Designing a nanobody against a mycobacterial serine/threonine protein kinase

The nanobody covered a surface made of several strands, a neighboring helix and bordering loops on a Mycobacterium serine/threonine protein kinase, possibly a single domain of it. The patch mixed aromatic and aliphatic side chains with charges of both signs. All structures here, and every gain, loss or tie, were computed rather than measured.

Target: MVDCDQNTNQGGPSRAVYGLFANADLLKKAFDDDVAAVQLLNCPGAGPSPDGWHHDSTPTVTAGSIACGTYKNHPNVIWTNDAKLLLCDAYGDPPALEDLHTWWTNYGG

Starting nanobody: DVQLQASGGGSVQAGGSLRLSCVASQNIDDFDYMGWYRQVPGSQRERVALITPRIPLYAGSVEGRFTISRDNAKNSIYLQMNNLKPEDSAVYYCRAADSGSYWGQGTQVTVSS

The predicted pose of the binder on its target:
Amino acid sequence: MVDCDQNTNQGGPSRAVYGLFANADLLKKAFDDDVAAVQLLNCPGAGPSPDGWHHDSTPTVTAGSIACGTYKNHPNVIWTNDAKLLLCDAYGDPPALEDLHTWWTNYGG
Amino acid sequence: DVQLQASGGGSVQAGGSLRLSCVASQNIDDFDYMGWYRQVPGSQRERVALITPRIPLYAGSVEGRFTISRDNAKNSIYLQMNNLKPEDSAVYYCRAADSGSYWGQGTQVTVSS
């Protein structure tokens, strides 16, 4: 599984960056800071972002946070994997937000 | 054409500190991110730290010891390296990325035990 590296699979981001954090508080602050500049939109097929996300195998355990939107007119998906203390930030155009989020559901989450 | 000029490398004893600088030939807000990579002979370059317009990001091996920062007015980024270890010895490269990728010339960091 590719957590947040730029993936050559169809629909993957044009650019992705990631980082590790020493603890959950630093991860949360980094996520909030990263999201603060994003023009937020609902993630495709979902309500307002940011929101929690779950692995299909453990739907009652929050795996991390995800935000969808645009930044400087580029689609942007930002998410955390709380167990790994990992933040990921993926940019589109290509792809559009809908396809970038689909990529995330298949490979990022 | 994007030009990146890295400087600030040198030799220090373990536990010491160094500060690297990288000056870009254009406004650094134009890039998706900038950052530092390092390489020892015979290995691939590894990511050390990145800075986006919004947040810094670190490799696990340097988190808590290194701090990346930016000064938009000087078109520069910096890497403050504290508590240096011999395994941090490498050539450090500045990178800027947008739809393309641009690299500076390396600056040598040598940490003796």

Residues are numbered sequentially along each chain, without an antibody scheme. At the start, the binder's Arg54 formed salt bridges with the target's Asp34 and Asp89, and its Asp32 paired with the target's Arg15. The binder's Tyr33, Leu50 and Leu57 rested on the target's Val17. Each design changed the best design so far and was compared with it.

Design 1 changed proline 53 to lysine and arginine 54 to histidine, both in CDR2, and underperformed badly in silico. It could not be placed reliably on the target. Histidine is shorter than arginine and mostly neutral, so it would struggle to keep the salt bridges.

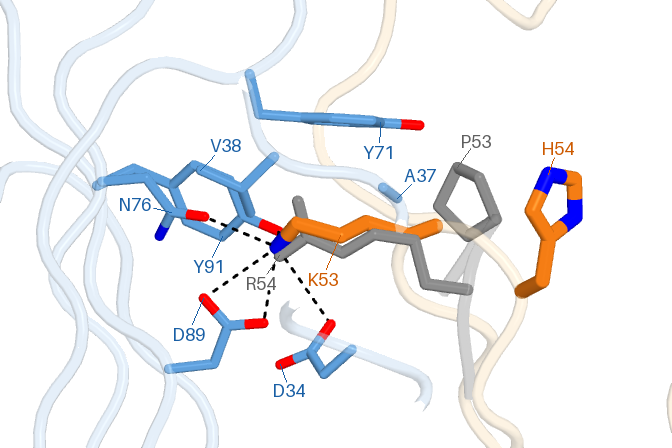
Proline 53 to lysine and arginine 54 to histidine near the target's Asp34 and Asp89, with old side chains gray, new ones orange and target residues blue. Throughout, dashed lines are the polar contacts of just the one model drawn; only those that persist from model to model count as bonds in the text.

Design 2 changed proline 53 to arginine, arginine 54 to leucine, isoleucine 55 to arginine and serine 99 to alanine. These were predicted to weaken binding greatly. No dependable pose emerged, perhaps because both the salt-bridging Arg54 and Ile55, which had lain against the target's helix, were gone.

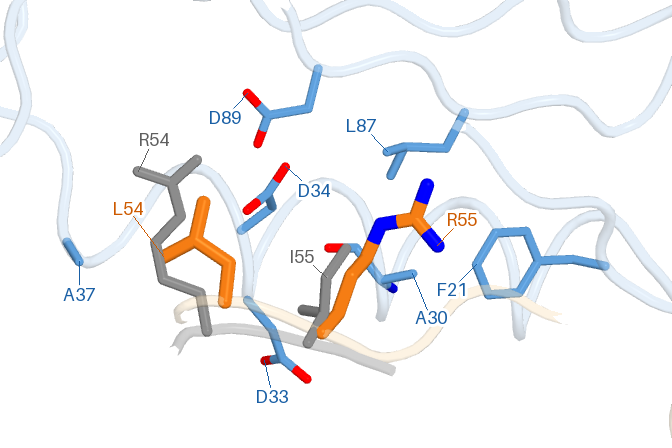
Arginine 54 to leucine and isoleucine 55 to arginine, laid onto the earlier pose near the target's Asp33, Asp34 and Asp89.

Design 3 changed aspartate 32 to tryptophan, proline 53 to lysine, arginine 54 to histidine and serine 101 to aspartate. It outperformed the start in silico and became the best design so far. The pose shifted, and Lys53 took over from Arg54, bridging the target's Asp34 and Asp89 and hydrogen bonding to Asn76 and Tyr91. Trp32 gave up a salt bridge but spread across the target's Arg15, Tyr71, Lys72, His74 and Tyr91. Given design 1, the CDR2 pair apparently needed Trp32, Asp101 or both.

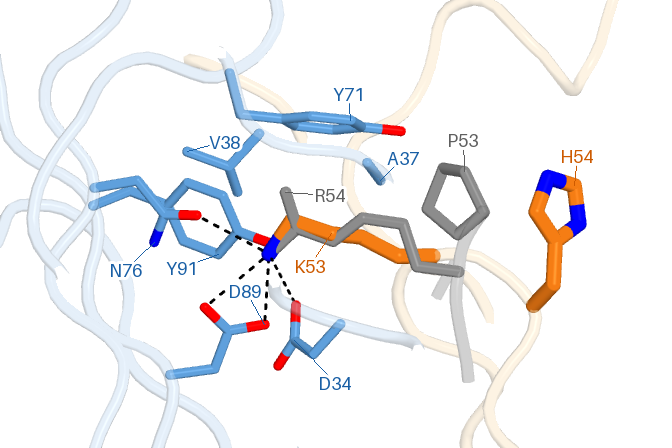
Proline 53 to lysine and arginine 54 to histidine beside the target's Asp34, Asn76, Asp89 and Tyr91.

Changing lysine 53 to isoleucine and leucine 57 to phenylalanine, in design 4, was predicted to weaken binding sharply. The model settled on no clear arrangement. Isoleucine cannot pair with the target's aspartates, a likely cause, though the bulkier Phe57 may have contributed.

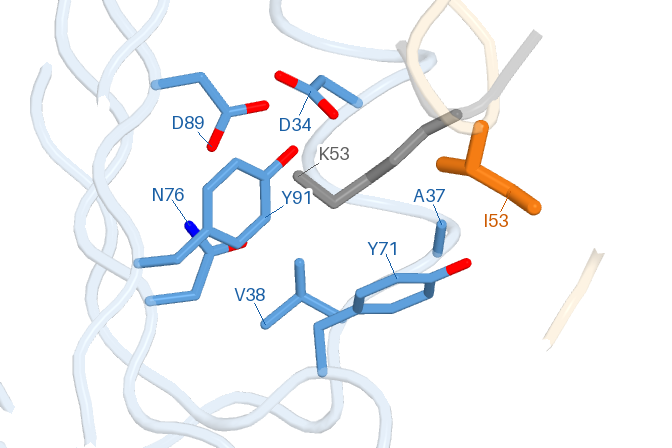
Lysine 53 to isoleucine near the target's Asp34 and Asp89.

Design 5 changed aspartate 30 to alanine, tyrosine 33 to leucine, alanine 97 to glutamate and aspartate 98 to asparagine, and underperformed by a wide margin in silico. Glu97 gained a salt bridge with the target's Arg15, but Asn98 lost the backbone hydrogen bond to it, and the smaller Leu33 no longer reached the target's Tyr91. One new charge pair was apparently not enough.

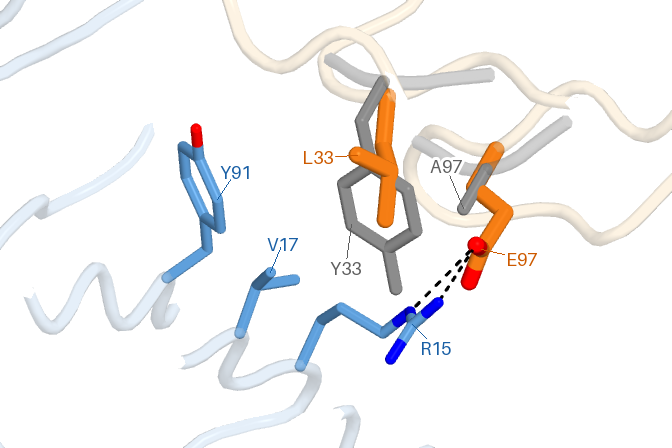
Tyrosine 33 to leucine and alanine 97 to glutamate by the target's Arg15, Val17 and Tyr91.

With lysine 53 to arginine and leucine 57 to threonine, design 6 underperformed in silico. Arg53 kept both salt bridges but lost the hydrogen bond to the target's Tyr91, while Thr57 lost touch with the target's Tyr18. The binder's Thr52 also let go of the target's Val17 and Asp89, suggesting that fit mattered alongside charge.

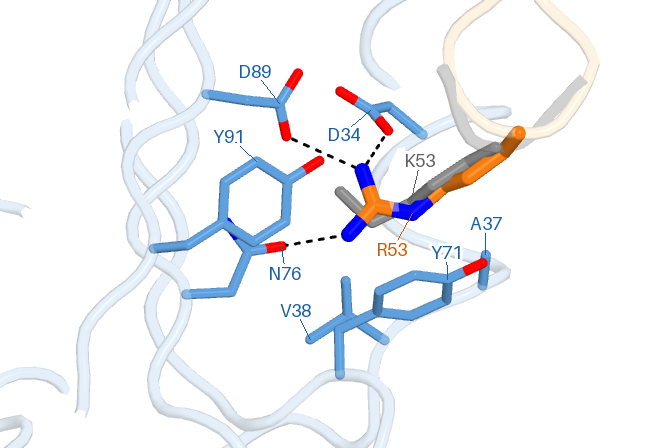
Lysine 53 to arginine among the target's Asp34, Asp89 and Tyr91.

Design 7 changed aspartate 29, tryptophan 32 and leucine 57 each to tyrosine, and glycine 100 to asparagine. Predicted binding weakened greatly. Tyr57 touched more of the target, but the smaller ring at 32 lost the target's Tyr71, Lys72 and Tyr91. The binder's Arg47 and Thr52 also lost hydrogen bonds, to the target's Tyr18 and Asp89.

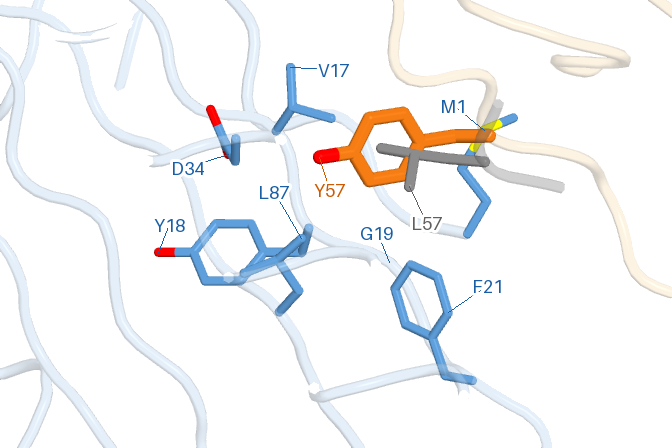
Leucine 57 to tyrosine along the target's Val17, Tyr18, Gly19 and Phe21.

Design 8 combined tyrosine 33 to alanine, isoleucine 55 to leucine, leucine 57 to phenylalanine and aspartate 98 to phenylalanine, and underperformed severely in silico. Its placement was uncertain. Alanine removed the ring that had covered the target's Arg15, Val17 and Tyr91, one plausible cause among several.

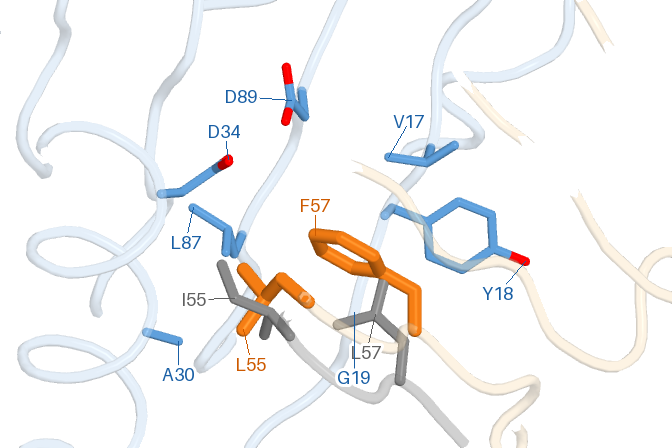
Leucine 57 to phenylalanine and isoleucine 55 to leucine near the target's Val17, Gly19 and Asp34.

In design 9, tryptophan 32 to aspartate and isoleucine 55 to leucine left predicted binding about the same, and neither was kept. Asp32 traded broad packing for a salt bridge with the target's Arg15 and hydrogen bonds to His74 and Tyr91, while Leu55 stayed on the helix. Polar contacts could seemingly stand in for the large ring.

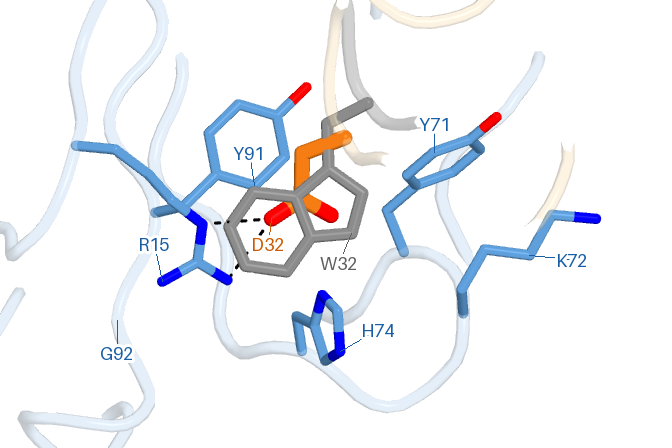
Tryptophan 32 to aspartate beside the target's Arg15, His74 and Tyr91.

Tyrosine 33 to serine and leucine 57 to asparagine, in design 10, were predicted to weaken binding substantially. No trustworthy complex formed in the model. Both put smaller or more polar groups where side chains had packed on the target's strands, probably sacrificing hydrophobic contact.

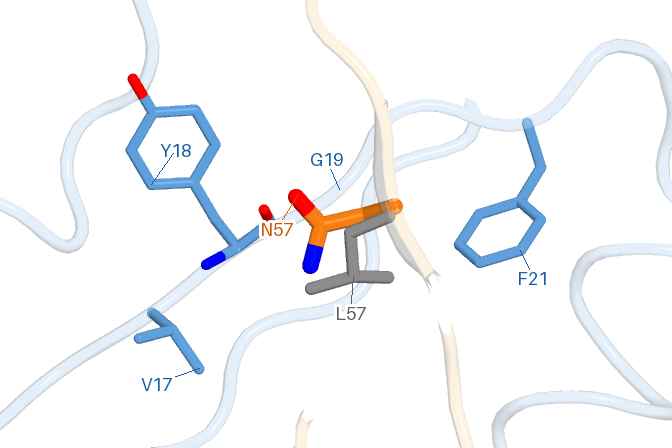
Leucine 57 to asparagine, laid onto the earlier pose by the target's Tyr18, Gly19 and Phe21.

Design 11 changed lysine 53 and aspartate 98 each to valine and underperformed heavily in silico. Its pose was unresolved. As in design 4, the target's Asp34 and Asp89 were left without their positive partner.

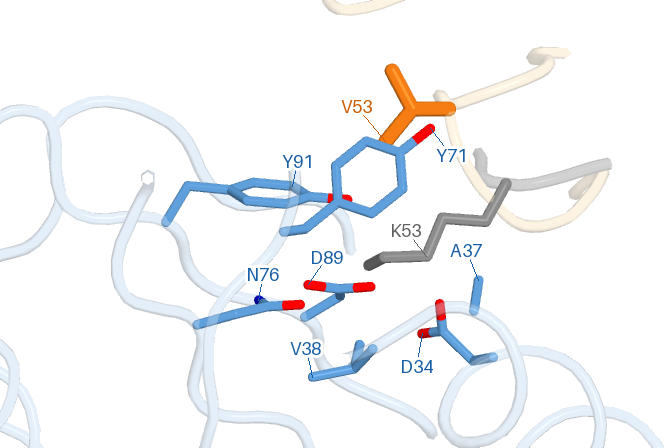
Lysine 53 to valine near the target's Asp34 and Asp89.

Design 12, with tyrosine 33 to lysine and aspartate 98 to asparagine, was predicted to weaken binding greatly. It had no reliable placement. The changes put a positive charge, and removed a negative one, near the target's Arg15, which may have repelled the binder.

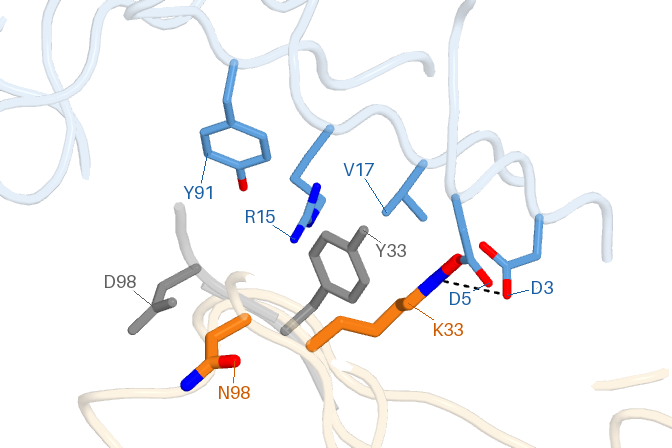
Tyrosine 33 to lysine and aspartate 98 to asparagine near the target's Arg15 and Val17.

Design 13 changed aspartate 29 to serine, lysine 53 to proline, aspartate 98 to lysine and aspartate 101 to threonine, and fell far behind in silico. No convincing pose was found. Proline had been tolerated at the start, but with Arg54 gone, neither position offered the target's aspartates a firm positive charge.

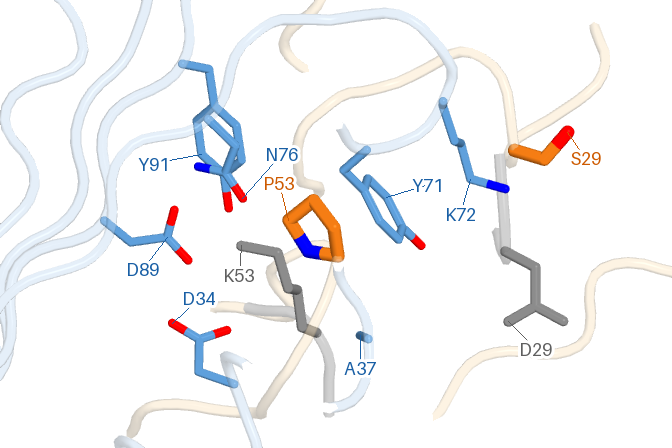
Lysine 53 to proline and aspartate 29 to serine near the target's Asp34, Lys72 and Asp89.

Design 14 changed threonine 52 to aspartate and serine 99 to aspartate. These were predicted to strengthen binding, and both were carried forward. Asp52 kept the hydrogen bond to the target's Tyr91 but sat close to the like charges of Asp34 and Asp89. Asp99, in CDR3, kept a backbone hydrogen bond to the target's Arg15 and may have added attraction, but the contacts did not clearly explain the gain.

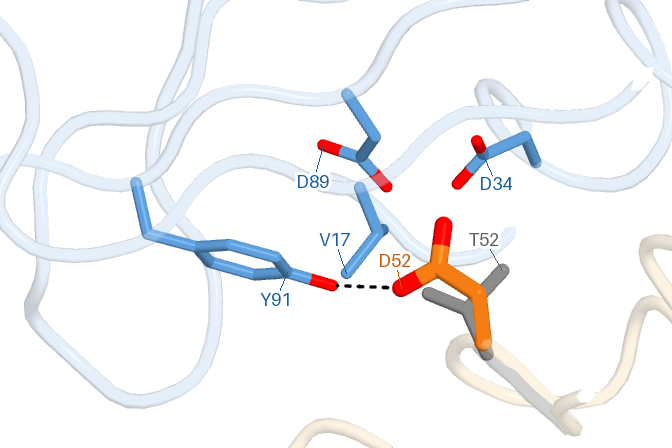
Threonine 52 to aspartate among the target's Val17, Asp34, Asp89 and Tyr91.

With aspartate 52 to glutamate and glycine 100 to serine, design 15 underperformed greatly in silico. Ser100 lost glycine's backbone hydrogen bond to the target's Arg15. The longer Glu52 pressed on the target's Tyr91 while the binder's Tyr33 lost it, hinting at crowding.

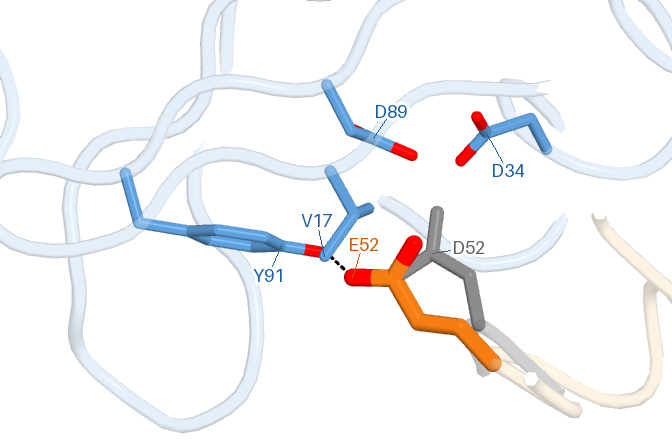
Aspartate 52 to glutamate beside the target's Asp89 and Tyr91.

Design 16 changed tryptophan 32 to aspartate, tyrosine 33 to tryptophan, lysine 53 to tryptophan and glycine 100 to aspartate. Predicted binding weakened sharply. The complex could not be modelled with confidence, plausibly because a bulky, neutral ring replaced the lysine facing the target's aspartates.

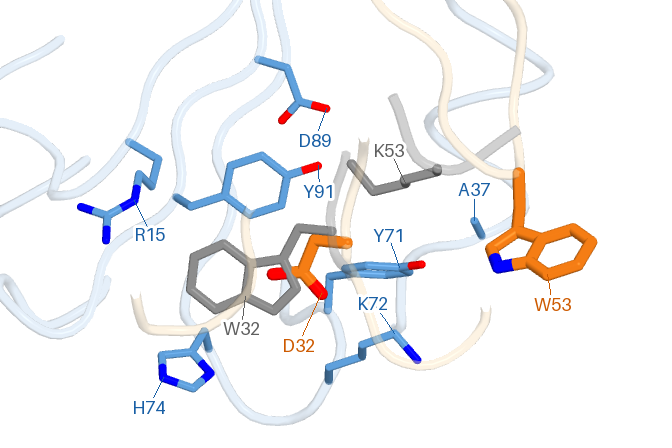
Lysine 53 to tryptophan and tryptophan 32 to aspartate, laid onto the earlier pose near the target's Arg15, Asp89 and Tyr91.

Design 17 changed aspartate 30 to threonine and proline 56 to methionine, outperformed design 14 in silico and became the best design so far. Thr30 only grazed the target's Lys72, and Met56 made no lasting contact. Ile55 gained the target's Leu87, while Lys53 lost its salt bridge to the target's Asp34. Removing proline may have relaxed CDR2, but the contacts left the gain largely unexplained.

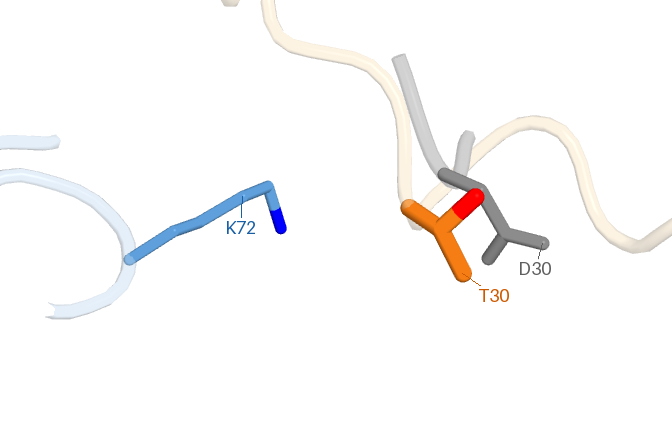
Aspartate 30 to threonine near the target's Lys72.

Design 18 changed tyrosine 33 to tryptophan, leucine 50 to isoleucine, aspartate 98 to glutamate and glycine 100 to arginine, and was predicted to weaken binding greatly. Trp33 and Glu98 kept their predecessors' contacts, but Ile50 nearly lost the target's Val17. Arg100 gave up the backbone hydrogen bond to the target's Arg15 and brought a like charge near it.

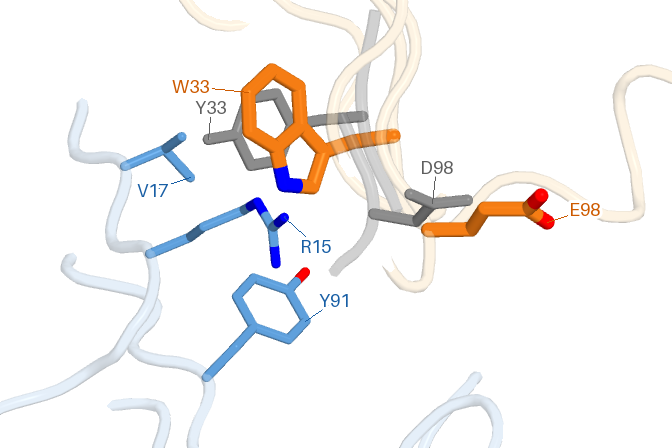
Tyrosine 33 to tryptophan and aspartate 98 to glutamate by the target's Arg15, Val17 and Tyr91.

Aspartate 29 to tryptophan and threonine 30 to tyrosine, both in CDR1, made design 19 underperform badly in silico. Trp29 kept a backbone hydrogen bond to the target's Lys72 and added packing, while the binder's Arg47 stopped packing on the target's Tyr18. These modest shifts did not account for so large a drop.

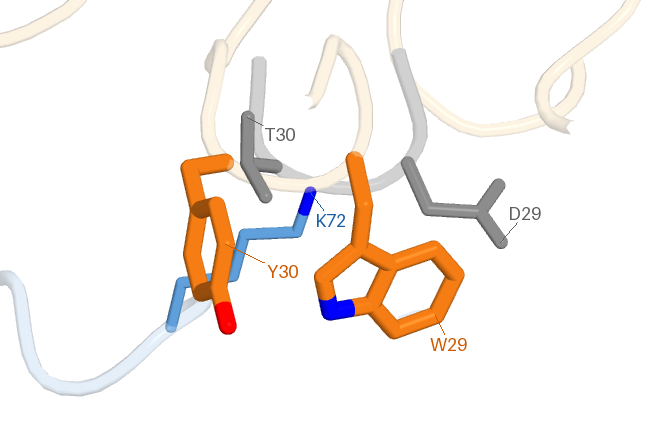
Aspartate 29 to tryptophan and threonine 30 to tyrosine near the target's Lys72.

Design 17 was the best overall, far outperforming the start in silico, with a confidently modelled interface. It carried Thr30, Trp32, Asp52, Lys53, His54, Met56, Asp99 and Asp101.

Final nanobody: DVQLQASGGGSVQAGGSLRLSCVASQNIDTFWYMGWYRQVPGSQRERVALIDKHIMLYAGSVEGRFTISRDNAKNSIYLQMNNLKPEDSAVYYCRAADDGDYWGQGTQVTVSS

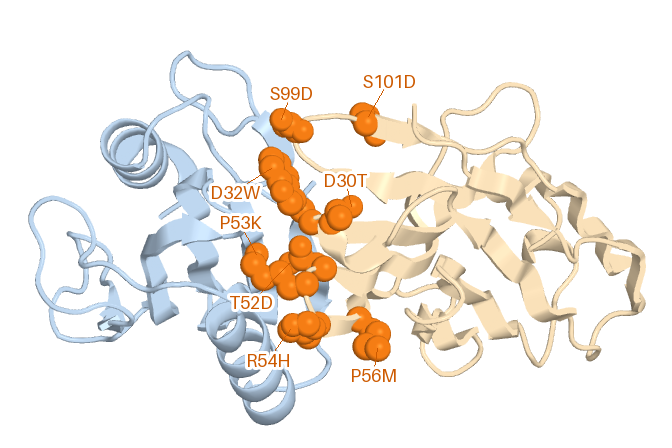
The final complex, with the target pale blue, the binder pale orange and side chains that differ from the start as orange spheres.

The predictions favored a positive side chain reaching the target's Asp89 and Asn76, here the binder's Lys53. They favored Tyr33 over the target's Arg15, Val17 and Tyr91, and aliphatic side chains at binder positions 50, 55 and 57 against the strands and helix. Position 32 accepted a broad tryptophan or, alongside Leu55, a salt-bridging aspartate, and position 52 suited a short polar or acidic residue. In CDR3, Asp98, Asp99 and Gly100 offered backbone hydrogen bonds to the target's Arg15.

The predictions disfavored leaving the target's aspartates without a positive partner, adding positive charge near its Arg15, replacing the binder's Tyr33, Leu57, Asp98 or Gly100, and putting large rings at 29 and 30. Because changes always came in groups, these preferences remain inferences about each position.